Single replacements in a nanobody against YhcF

The target is YhcF, a GntR-family DNA-binding transcriptional regulator from Bacillota.

Target sequence: MIVQLNLQCDVPLYLQLRNQIVLQIGEGLAQPGERLPTVRELAAQLGVNAMTVNKAYALLKQEGYLVQDRRAGTAVAKHFPPAADFTAKLERDLSLLTAESGLRGIDEETFLALCRKQYRRFGTGARTAKEGSGCSL

Starting nanobody, the binder, numbered sequentially along its chain: QVQLQESGGGLVQAGGSLRLSCAASGNTISNWVVGWYRQAPGKEREFVAGIRNSATLYADSVKGRFTISRDNAKNTVYLQMNSLKPEDTAVYYCAAAEGVLAEPYWGQGTQVTVSS

Backbone model:
């Protein structure tokens, strides 16, 4: 188990779990199609309330990082297609991050360097997933 | 059934280096998730580094100083620890699992002590 939760942090545990799962998918440690434990199995492993894991799994399914598979139960999604909803979310998140960064004296060049560092951490290849047929690029 | 045996721990002065080994027996772990964890006295066990295939992940406190690697022919995972600090003093545990959230097998641990 690579996931660790900080009970002394004010970030809700379900968000900590959600964030770590996304990061491990991005790092490649959690592979596409990989089967995950049930909510109750993972809650027992982590020593947390099952509702905490249920909230994290539900959010990850809603965001398209996990899927409910008929054979495998909950699994890592095999594809992460480009979507307009995600681009809009990204722009909103970046607006807040850049505003706060600017208030703290982080200029554009420094901010972009930090962004490049994160991309190196998660790899550089464009992830090209086929959407359904008939969709534009 | 997988058994993990850590080795390579010991006493070292600050600024020194150690290489830990985690040898697996009973089954190959070549495509498993393998991680190193450490526990200092009176503290909770914390993640140090993880590897699966070519993907690696490091705790912020060790990034740039520690390197995780594997030798599939020897069924062994390594942790190269450079620029060691007294705060790196802990028992280091190896853990291996078939998937990121799967129940891991644990080794018994190896003591690392970094003196000033």
């Amino acid at each position: 188990m690579i996931v660790q939760l900080n009970l002394q942090c004010d970030v809700p545990l379900y968000l900590q779990l959600r964030n770590q799962i996304v990061l491990q998918i991005g790092e490649g440690l959690a592979q596409p199609g990989e089967r995950l434990p049930t909510v109750r199995e993972l809650a027992a492993q982590l020593g947390v309330n099952a509702m905490t894991v249920n909230k994290a799994y539900a959010l990850l399914k809603q965001e398209g990082y996990l899927v409910q598979d008929r054979r495998a139960g909950t699994a890592v999604a095999k594809h992460f297609p480009p979507a307009a909803d995600f681009t809009a979310k990204l722009e909103r998140d970046l607006s807040l991050l850049t505003a706060e960064s600017g208030l703290r004296g982080i200029d554009e060049e420094t901010f972009l360097a930090l962004c490049r560092k994160q991309y190196r951490r998660f790899g550089t290849g464009a992830r090209t997933a086929k959407e359904g047929s008939g969709c534009s690029l | 059934q997988v058994q993990l045996q850590e080795s390579g721990g010991g006493l070292v002065q600050a600024g020194g280096s150690l290489r830990l080994s985690c040898a697996a027996s009973g089954n190959t772990i070549s495509n498993w998730v393998v991680g190193w964890y450490r526990q200092a006295p009176g503290k909770e066990r914390e993640f140090v580094a993880g590897i699966r295939n070519s993907a690696t992940l490091y705790a912020d406190s060790v990034k740039g100083r520690f390197t995780i690697s594997r030798d599939n022919a020897k069924n062994t995972v390594y942790l190269q620890m450079n620029s060691l600090k007294p705060e790196d003093t802990a028992v280091y545990y190896c853990a291996a699992a078939e998937g990121v959230l799967a129940e891991p097998y644990w080794g018994q641990g190896t003591q690392v002590t970094v003196s000033s």

All structures and outcomes here come from computation, and no affinity has been measured.

Does the binder variant p.Thr28Asp retain less affinity for the target than its parent, the best design so far? No, it is predicted to retain about the same. Neither threonine nor aspartate at this CDR1 position keeps a steady hold on the target, so the added negative charge has no evident partner. Elsewhere, contact with the target's Met1 passes from the binder's Leu101 to its Pro104. The starting design remains the parent.

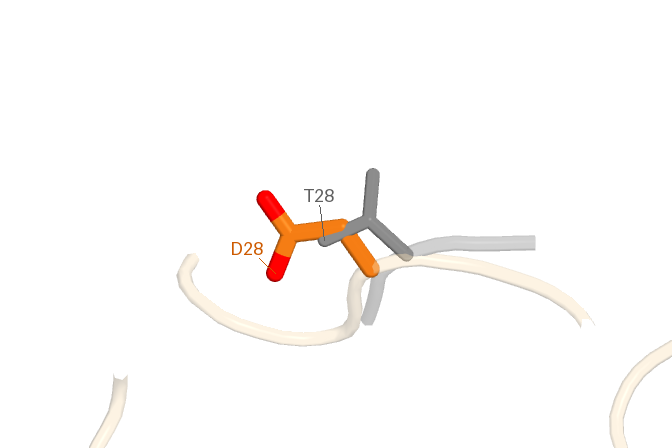
Close-up of p.Thr28Asp, with the old side chain gray and the new one orange; target residues, blue in these close-ups, are too distant to be drawn here. In every panel, a dashed line is a polar contact in that particular model; a bond that most other predictions lack is treated as absent in the text.

Does p.Ala55Pro reduce the binder's affinity for the target? Yes, predicted affinity falls sharply. In the parent, Ala55 of CDR2 rests against Gly28 and Leu29 in a target loop, whereas the variant cannot be placed on the target with confidence. Proline restricts backbone angles and lacks an amide hydrogen, so it may distort this part of CDR2. The replacement is dropped.

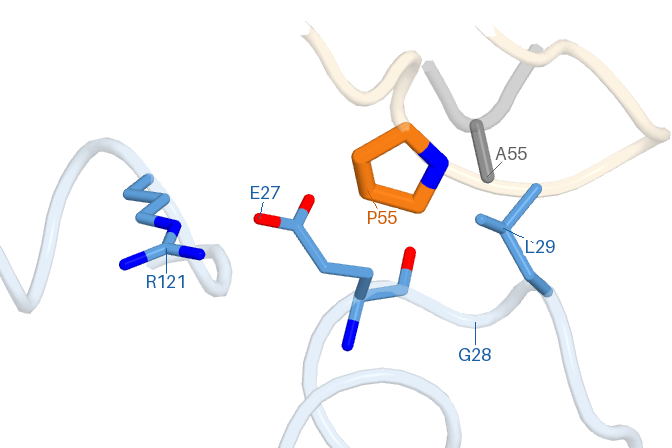
p.Ala55Pro laid onto the parent's pose, with the target's Glu27, Gly28, Leu29 and Arg121.

Is p.Ala102Asn positive, negative or null for predicted affinity? Null, most likely. Ala102 in CDR3 only grazes the target's Met1 and Gln45, and asparagine adds equally faint contact with Arg35 and Pro37. The binder's Phe47, Leu57 and Tyr58 pick up contacts in the target's C-terminal stretch, but its Tyr37 loses a hydrogen bond to the backbone of the target's Ile2, and its Leu101 leaves Met1. These gains and losses may cancel, and the parent stays.

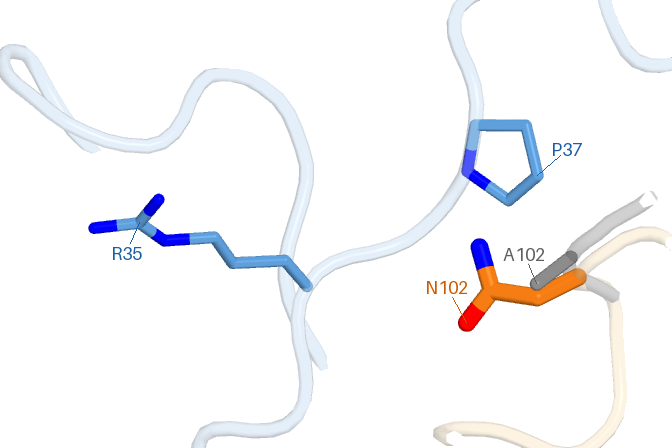
Close-up of p.Ala102Asn with the target's Arg35 and Pro37.

What is p.Thr56Asn likely to do to binding? Little or nothing, according to the prediction. Threonine and asparagine at this CDR2 position both just brush the target's Glu27. Exchanging one small polar side chain for another probably matters little when neither is closely engaged. The parent is unchanged.

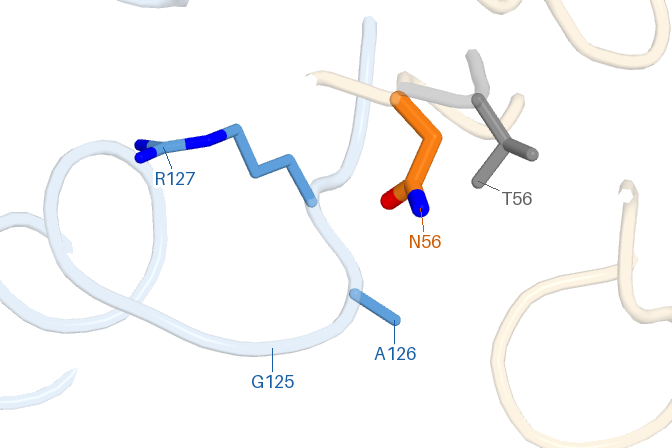
Close-up of p.Thr56Asn with the target's Gly125, Ala126 and Arg127.

Does the p.Ala55Val variant retain less affinity than the parent? No, it is predicted to hold more. Alanine lies against the target's Gly28 and Leu29, while valine, in a shifted pose, meets Gly28 and Arg127. The binder's Leu57 also gains the target's Arg127 and Ala129, and its Phe47 gains Ala129, although its Leu101 loses Met1.

Glycine has no side chain, so valine's extra methyl groups may fill space beside the target's Gly28 without imposing proline's backbone restriction. The shift in pose could also contribute. This variant becomes the parent.

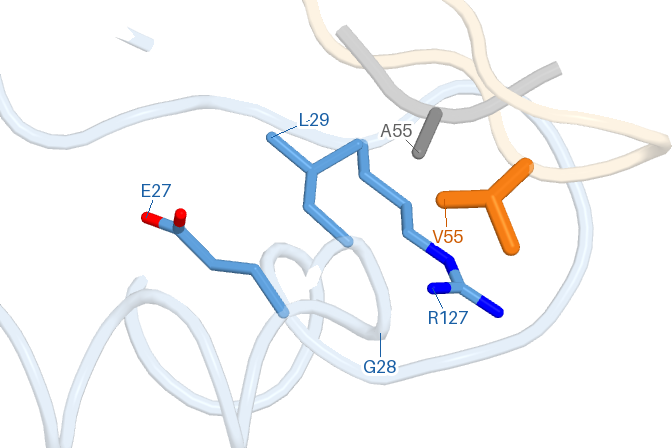
Close-up of p.Ala55Val with the target's Glu27, Gly28, Leu29 and Arg127.

Does p.Leu57Ile reduce the binder's affinity? No, modelled affinity seems steady. Leucine at this CDR2 position touches the target's Glu27, Leu29, Arg127 and Ala129, and isoleucine keeps only Glu27 and Leu29. The binder's Phe47, Val55 and Tyr58 also lose contacts with the target's C-terminal stretch. This suggests that those contacts are worth little, and that either hydrophobic isomer can cover Glu27 and Leu29. The parent keeps its leucine.

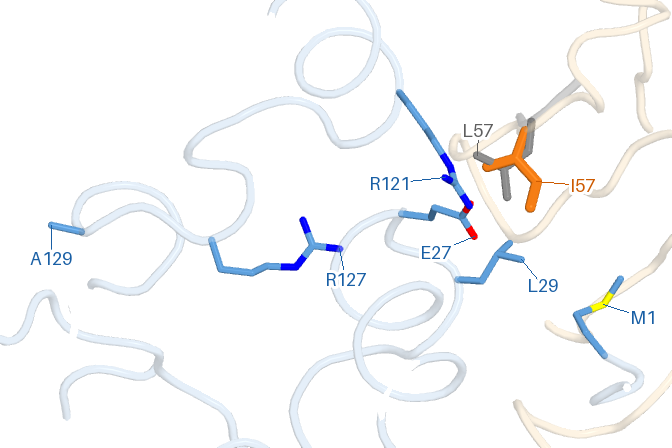
Close-up of p.Leu57Ile with the target's Met1, Glu27, Leu29, Arg121, Arg127 and Ala129.

Is p.Gly99Ser positive, negative or null for predicted affinity? Strongly negative, most likely. Gly99 in CDR3 makes only glancing contact with the target's Glu34, yet with serine no reliable pose emerges. So light a contact does not explain the loss. Glycine may allow a backbone shape or a close approach that positions the binder's next residues, Val100 and Leu101, both of which hydrogen-bond to the target. Glycine stays.

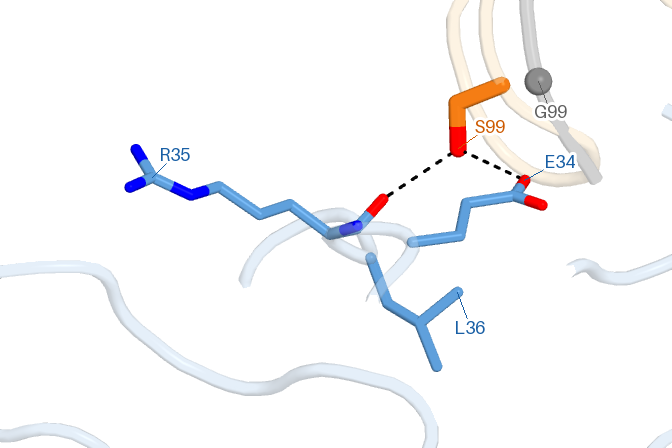
Close-up of p.Gly99Ser with the target's Glu34, Arg35 and Leu36.

What is p.Gly35Trp likely to do to binding? Enhance it, the prediction says. Gly35 in CDR1 has no lasting contact with the target, but tryptophan reaches Met1 and Ile2 at the target's N-terminus. The binder's Pro104 also comes against Ile2, while its Val55 loses the target's Arg127.

The broad indole ring suits the nonpolar side chains of methionine and isoleucine, and it probably fills a gap that glycine leaves open. Trp35 joins Val55 in the new parent.

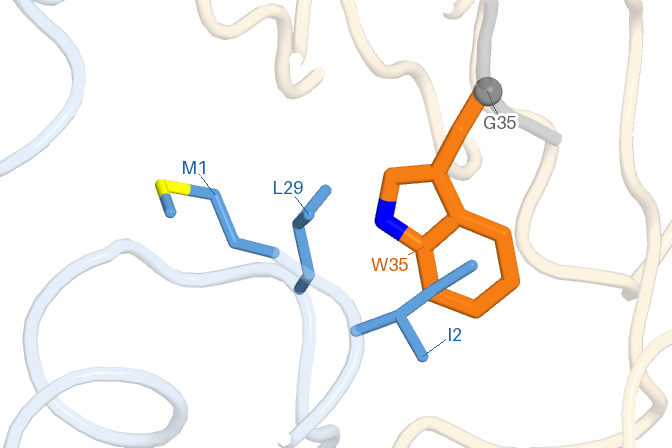
Close-up of p.Gly35Trp with the target's Met1, Ile2 and Leu29.

Does the p.Val33Phe variant retain less affinity than the parent? Yes, it is predicted to retain far less. Val33 in CDR1 sits against the target's Leu29, and with phenylalanine the model finds no convincing arrangement of the complex. Both side chains are hydrophobic, so size or shape is the likelier problem: the ring may not fit where a compact valine does. Valine is kept.

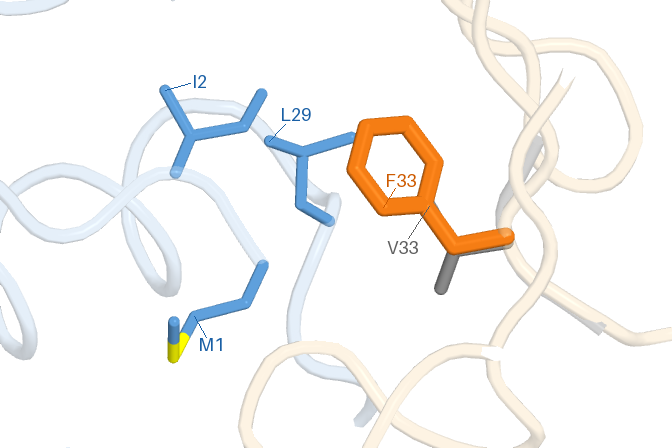
Close-up of p.Val33Phe with the target's Met1, Ile2 and Leu29.

Does p.Ala59Tyr reduce the binder's affinity? Yes, computed affinity drops steeply. Ala59 in CDR2 scarcely reaches the target's Ala129, and the tyrosine variant has no dependable pose. The old contact offers little explanation, though a large ring could crowd the target or disturb the nanobody's own structure. The parent stays as it is.

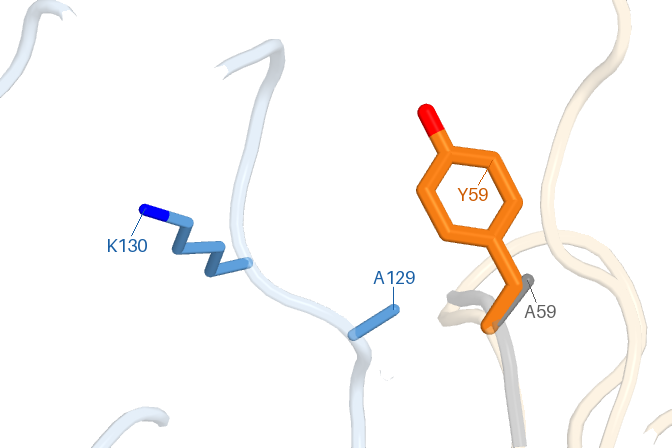
p.Ala59Tyr laid onto the parent's pose, with the target's Ala129 and Lys130.

Is p.Pro104Leu positive, negative or null for predicted affinity? Most likely null. Proline and leucine at this CDR3 position both lean on the target's Ile2, although in the variant the binder's Glu103 no longer rests against the target's Gln45. A nonpolar side chain seems enough here, with no special need for proline's rigidity. With nothing gained, Pro104 remains.

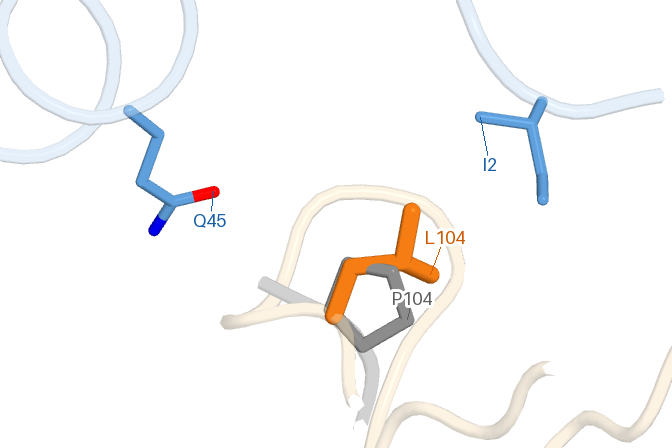
Close-up of p.Pro104Leu with the target's Ile2 and Gln45.

What is p.Leu57Asp likely to do to binding? Diminish it greatly, by prediction. In this parent, Leu57 lies against the target's Glu27 and Arg127, while the aspartate variant cannot be positioned reliably. Aspartate might in principle pair with the arginine, but it also removes nonpolar surface and brings a negative charge near the glutamate. Since isoleucine is tolerated, the position appears to need hydrophobic character more than one exact shape. Leucine is retained.

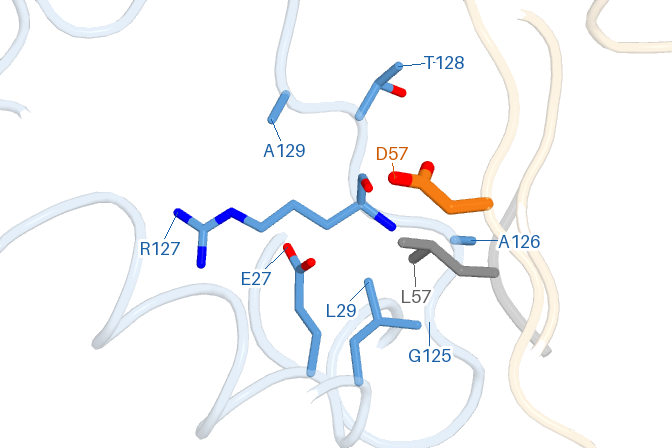
Close-up of p.Leu57Asp with the target's Glu27, Leu29 and Gly125 through Ala129.

Does the p.Val33Arg variant retain less affinity than the parent? Yes, much less is expected. Valine's contact with the target's Leu29 gives way to a complex with no trustworthy pose. Arginine is long and charged, a poor match for a leucine surface. Phenylalanine also fares badly here without any charge, so excess bulk is the simplest shared explanation. The replacement is not kept.

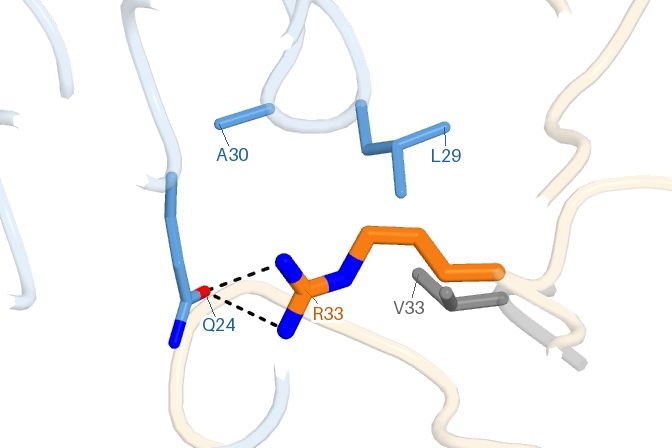
Close-up of p.Val33Arg with the target's Gln24, Leu29 and Ala30.

Does p.Val55Ala reduce the binder's affinity? Yes, predicted affinity decreases by a wide margin. In the current parent, Val55 covers both Gly28 and Leu29 of the target, whereas the restored alanine reaches only Gly28. The reversal supports the idea that valine's extra bulk fits this loop, and it indicates that Trp35 in the binder does not make Val55 dispensable. Valine stays.

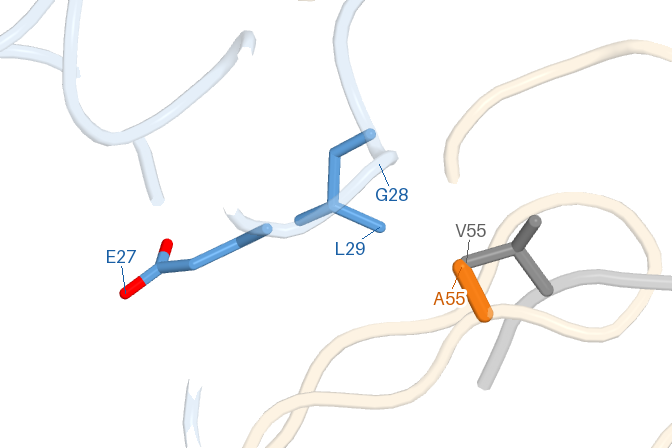
Close-up of p.Val55Ala with the target's Glu27, Gly28 and Leu29.

Is p.Ala102Asn, now made alongside Trp35 and Val55, positive, negative or null for predicted affinity? Positive, most likely. Alanine and asparagine both merely skim the target's Pro37 and Gln45. Next door, however, the binder's Glu103 gains a hydrogen bond to the target's Gln45 involving backbone atoms, while its Leu101 loses contact with the target's Leu42.

Asparagine's own contacts do not explain the gain, so it may act by adjusting how CDR3 lies. The same replacement is neutral in the starting design, which suggests that its value depends on the rest of the binder. Asn102 is carried into the new parent.

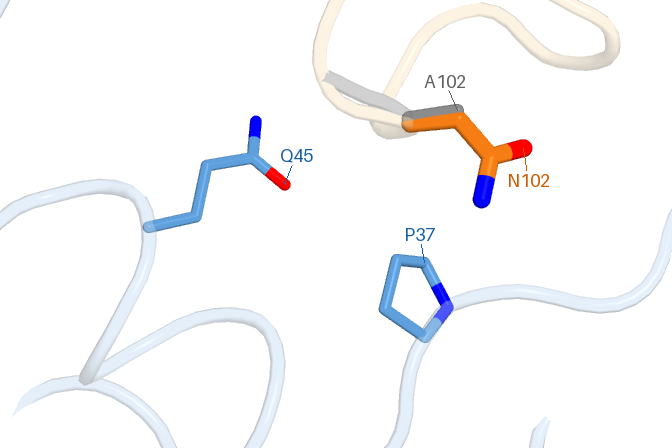
Close-up of p.Ala102Asn with the target's Pro37 and Gln45.

What is p.Ala95Trp likely to do to binding? Weaken it severely, in the model. Ala95, at the base of CDR3, is only just in touch with the target's Ile2, and the tryptophan variant yields no credible pose. The binder's Trp35, Tyr37 and Pro104 already gather around that isoleucine, so there may be no room for another large ring. Alanine is kept.

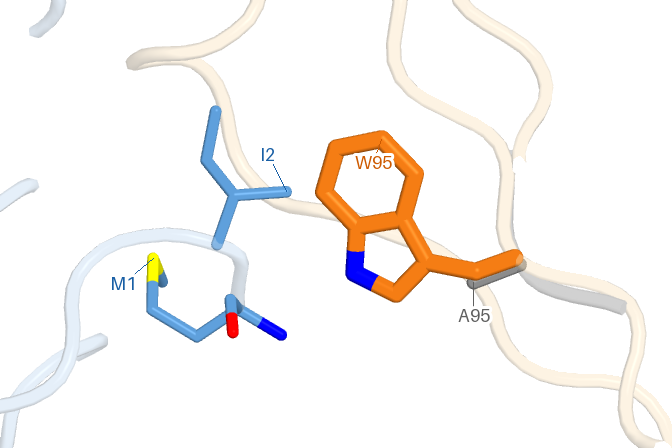
Close-up of p.Ala95Trp with the target's Met1 and Ile2.

Does the p.Ser54Arg variant retain less affinity than the parent? No, it should retain about the same, by prediction. Neither serine nor arginine at this CDR2 position makes a persistent contact with the target. The long, charged side chain probably stays in solvent, where it costs little and adds little. The parent is unchanged.

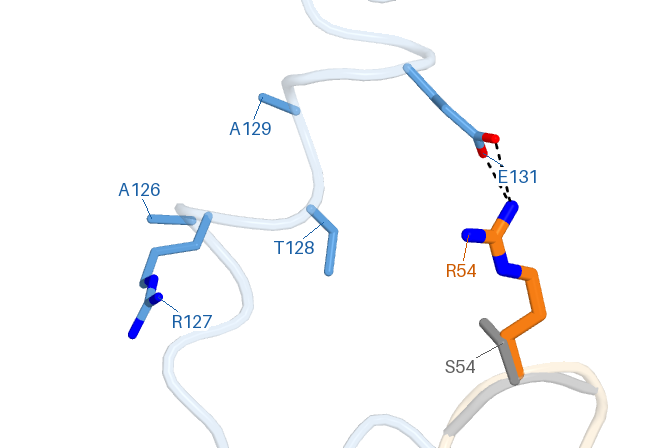
Close-up of p.Ser54Arg with the target's Ala126, Arg127, Thr128, Ala129 and Glu131.

Does p.Val33Phe reduce the binder's affinity when the parent carries Asn102? Yes, modelled affinity falls heavily. Val33 still rests on the target's Leu29, and phenylalanine again leaves the complex without a well-defined pose. The change in CDR3 does not appear to have made room for a ring here. Valine remains.

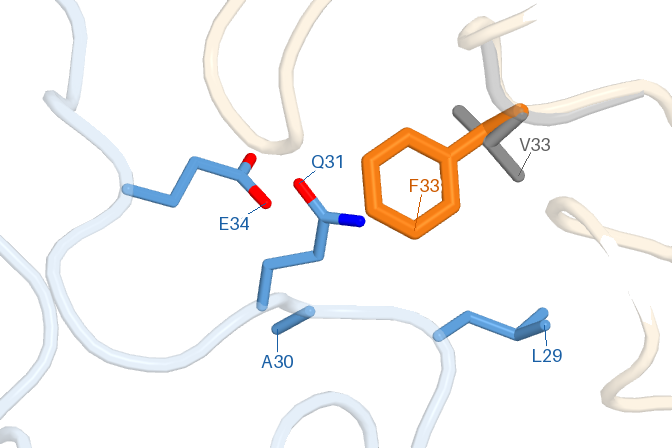
p.Val33Phe laid onto the parent's pose, with the target's Leu29, Ala30, Gln31 and Glu34.

The best design overall is p.Gly35Trp + p.Ala55Val + p.Ala102Asn. It is predicted to bind far better than the starting nanobody, and its interface is modelled with confidence.

Final sequence: QVQLQESGGGLVQAGGSLRLSCAASGNTISNWVVWWYRQAPGKEREFVAGIRNSVTLYADSVKGRFTISRDNAKNTVYLQMNSLKPEDTAVYYCAAAEGVLNEPYWGQGTQVTVSS

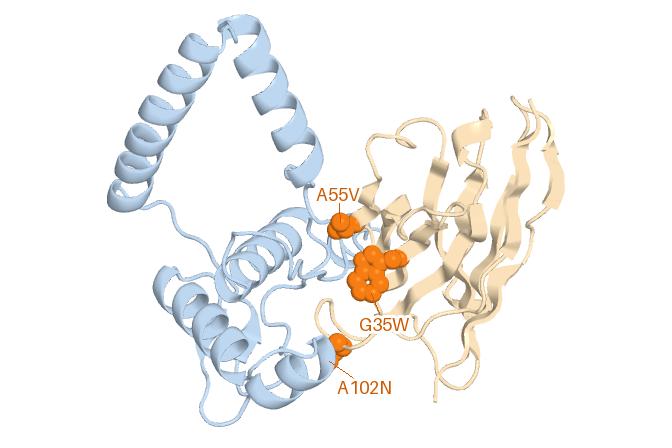
The whole final complex, with the target pale blue, the binder pale orange and the side chains that differ from the start as orange spheres.

Against this target, the predictions favor nonpolar cover for two patches. At the target's Met1 and Ile2, they favor a large aromatic side chain at binder position 35, supported by Tyr37, Phe47, Trp106 and either proline or leucine at 104. Around the target's Glu27, Gly28 and Leu29, they favor aliphatic binder side chains: valine at 33, valine at 55, and leucine or isoleucine at 57.

In CDR3 the predictions favor glycine at 99 and, once Trp35 and Val55 are present, asparagine at 102. The binder's Val100 and Leu101 lie against target residues including Leu29, Ala30, Leu36 and Pro37, and together with Glu103 they form backbone hydrogen bonds involving the target's Gln24, Glu34 and Gln45. The binder's Arg52 and Asp60 form salt bridges with the target's Glu34 and Lys117, respectively. None of these five binder residues is varied here, so their importance is inferred from the modelled contacts alone.

The predictions argue against bulky side chains at binder positions 33, 59 and 95, proline or a return to alanine at 55, aspartate at 57, and even a side chain as small as serine at 99. The polar replacements tried at 28, 54 and 56, which have little or no contact with the target, leave predicted affinity about where it is.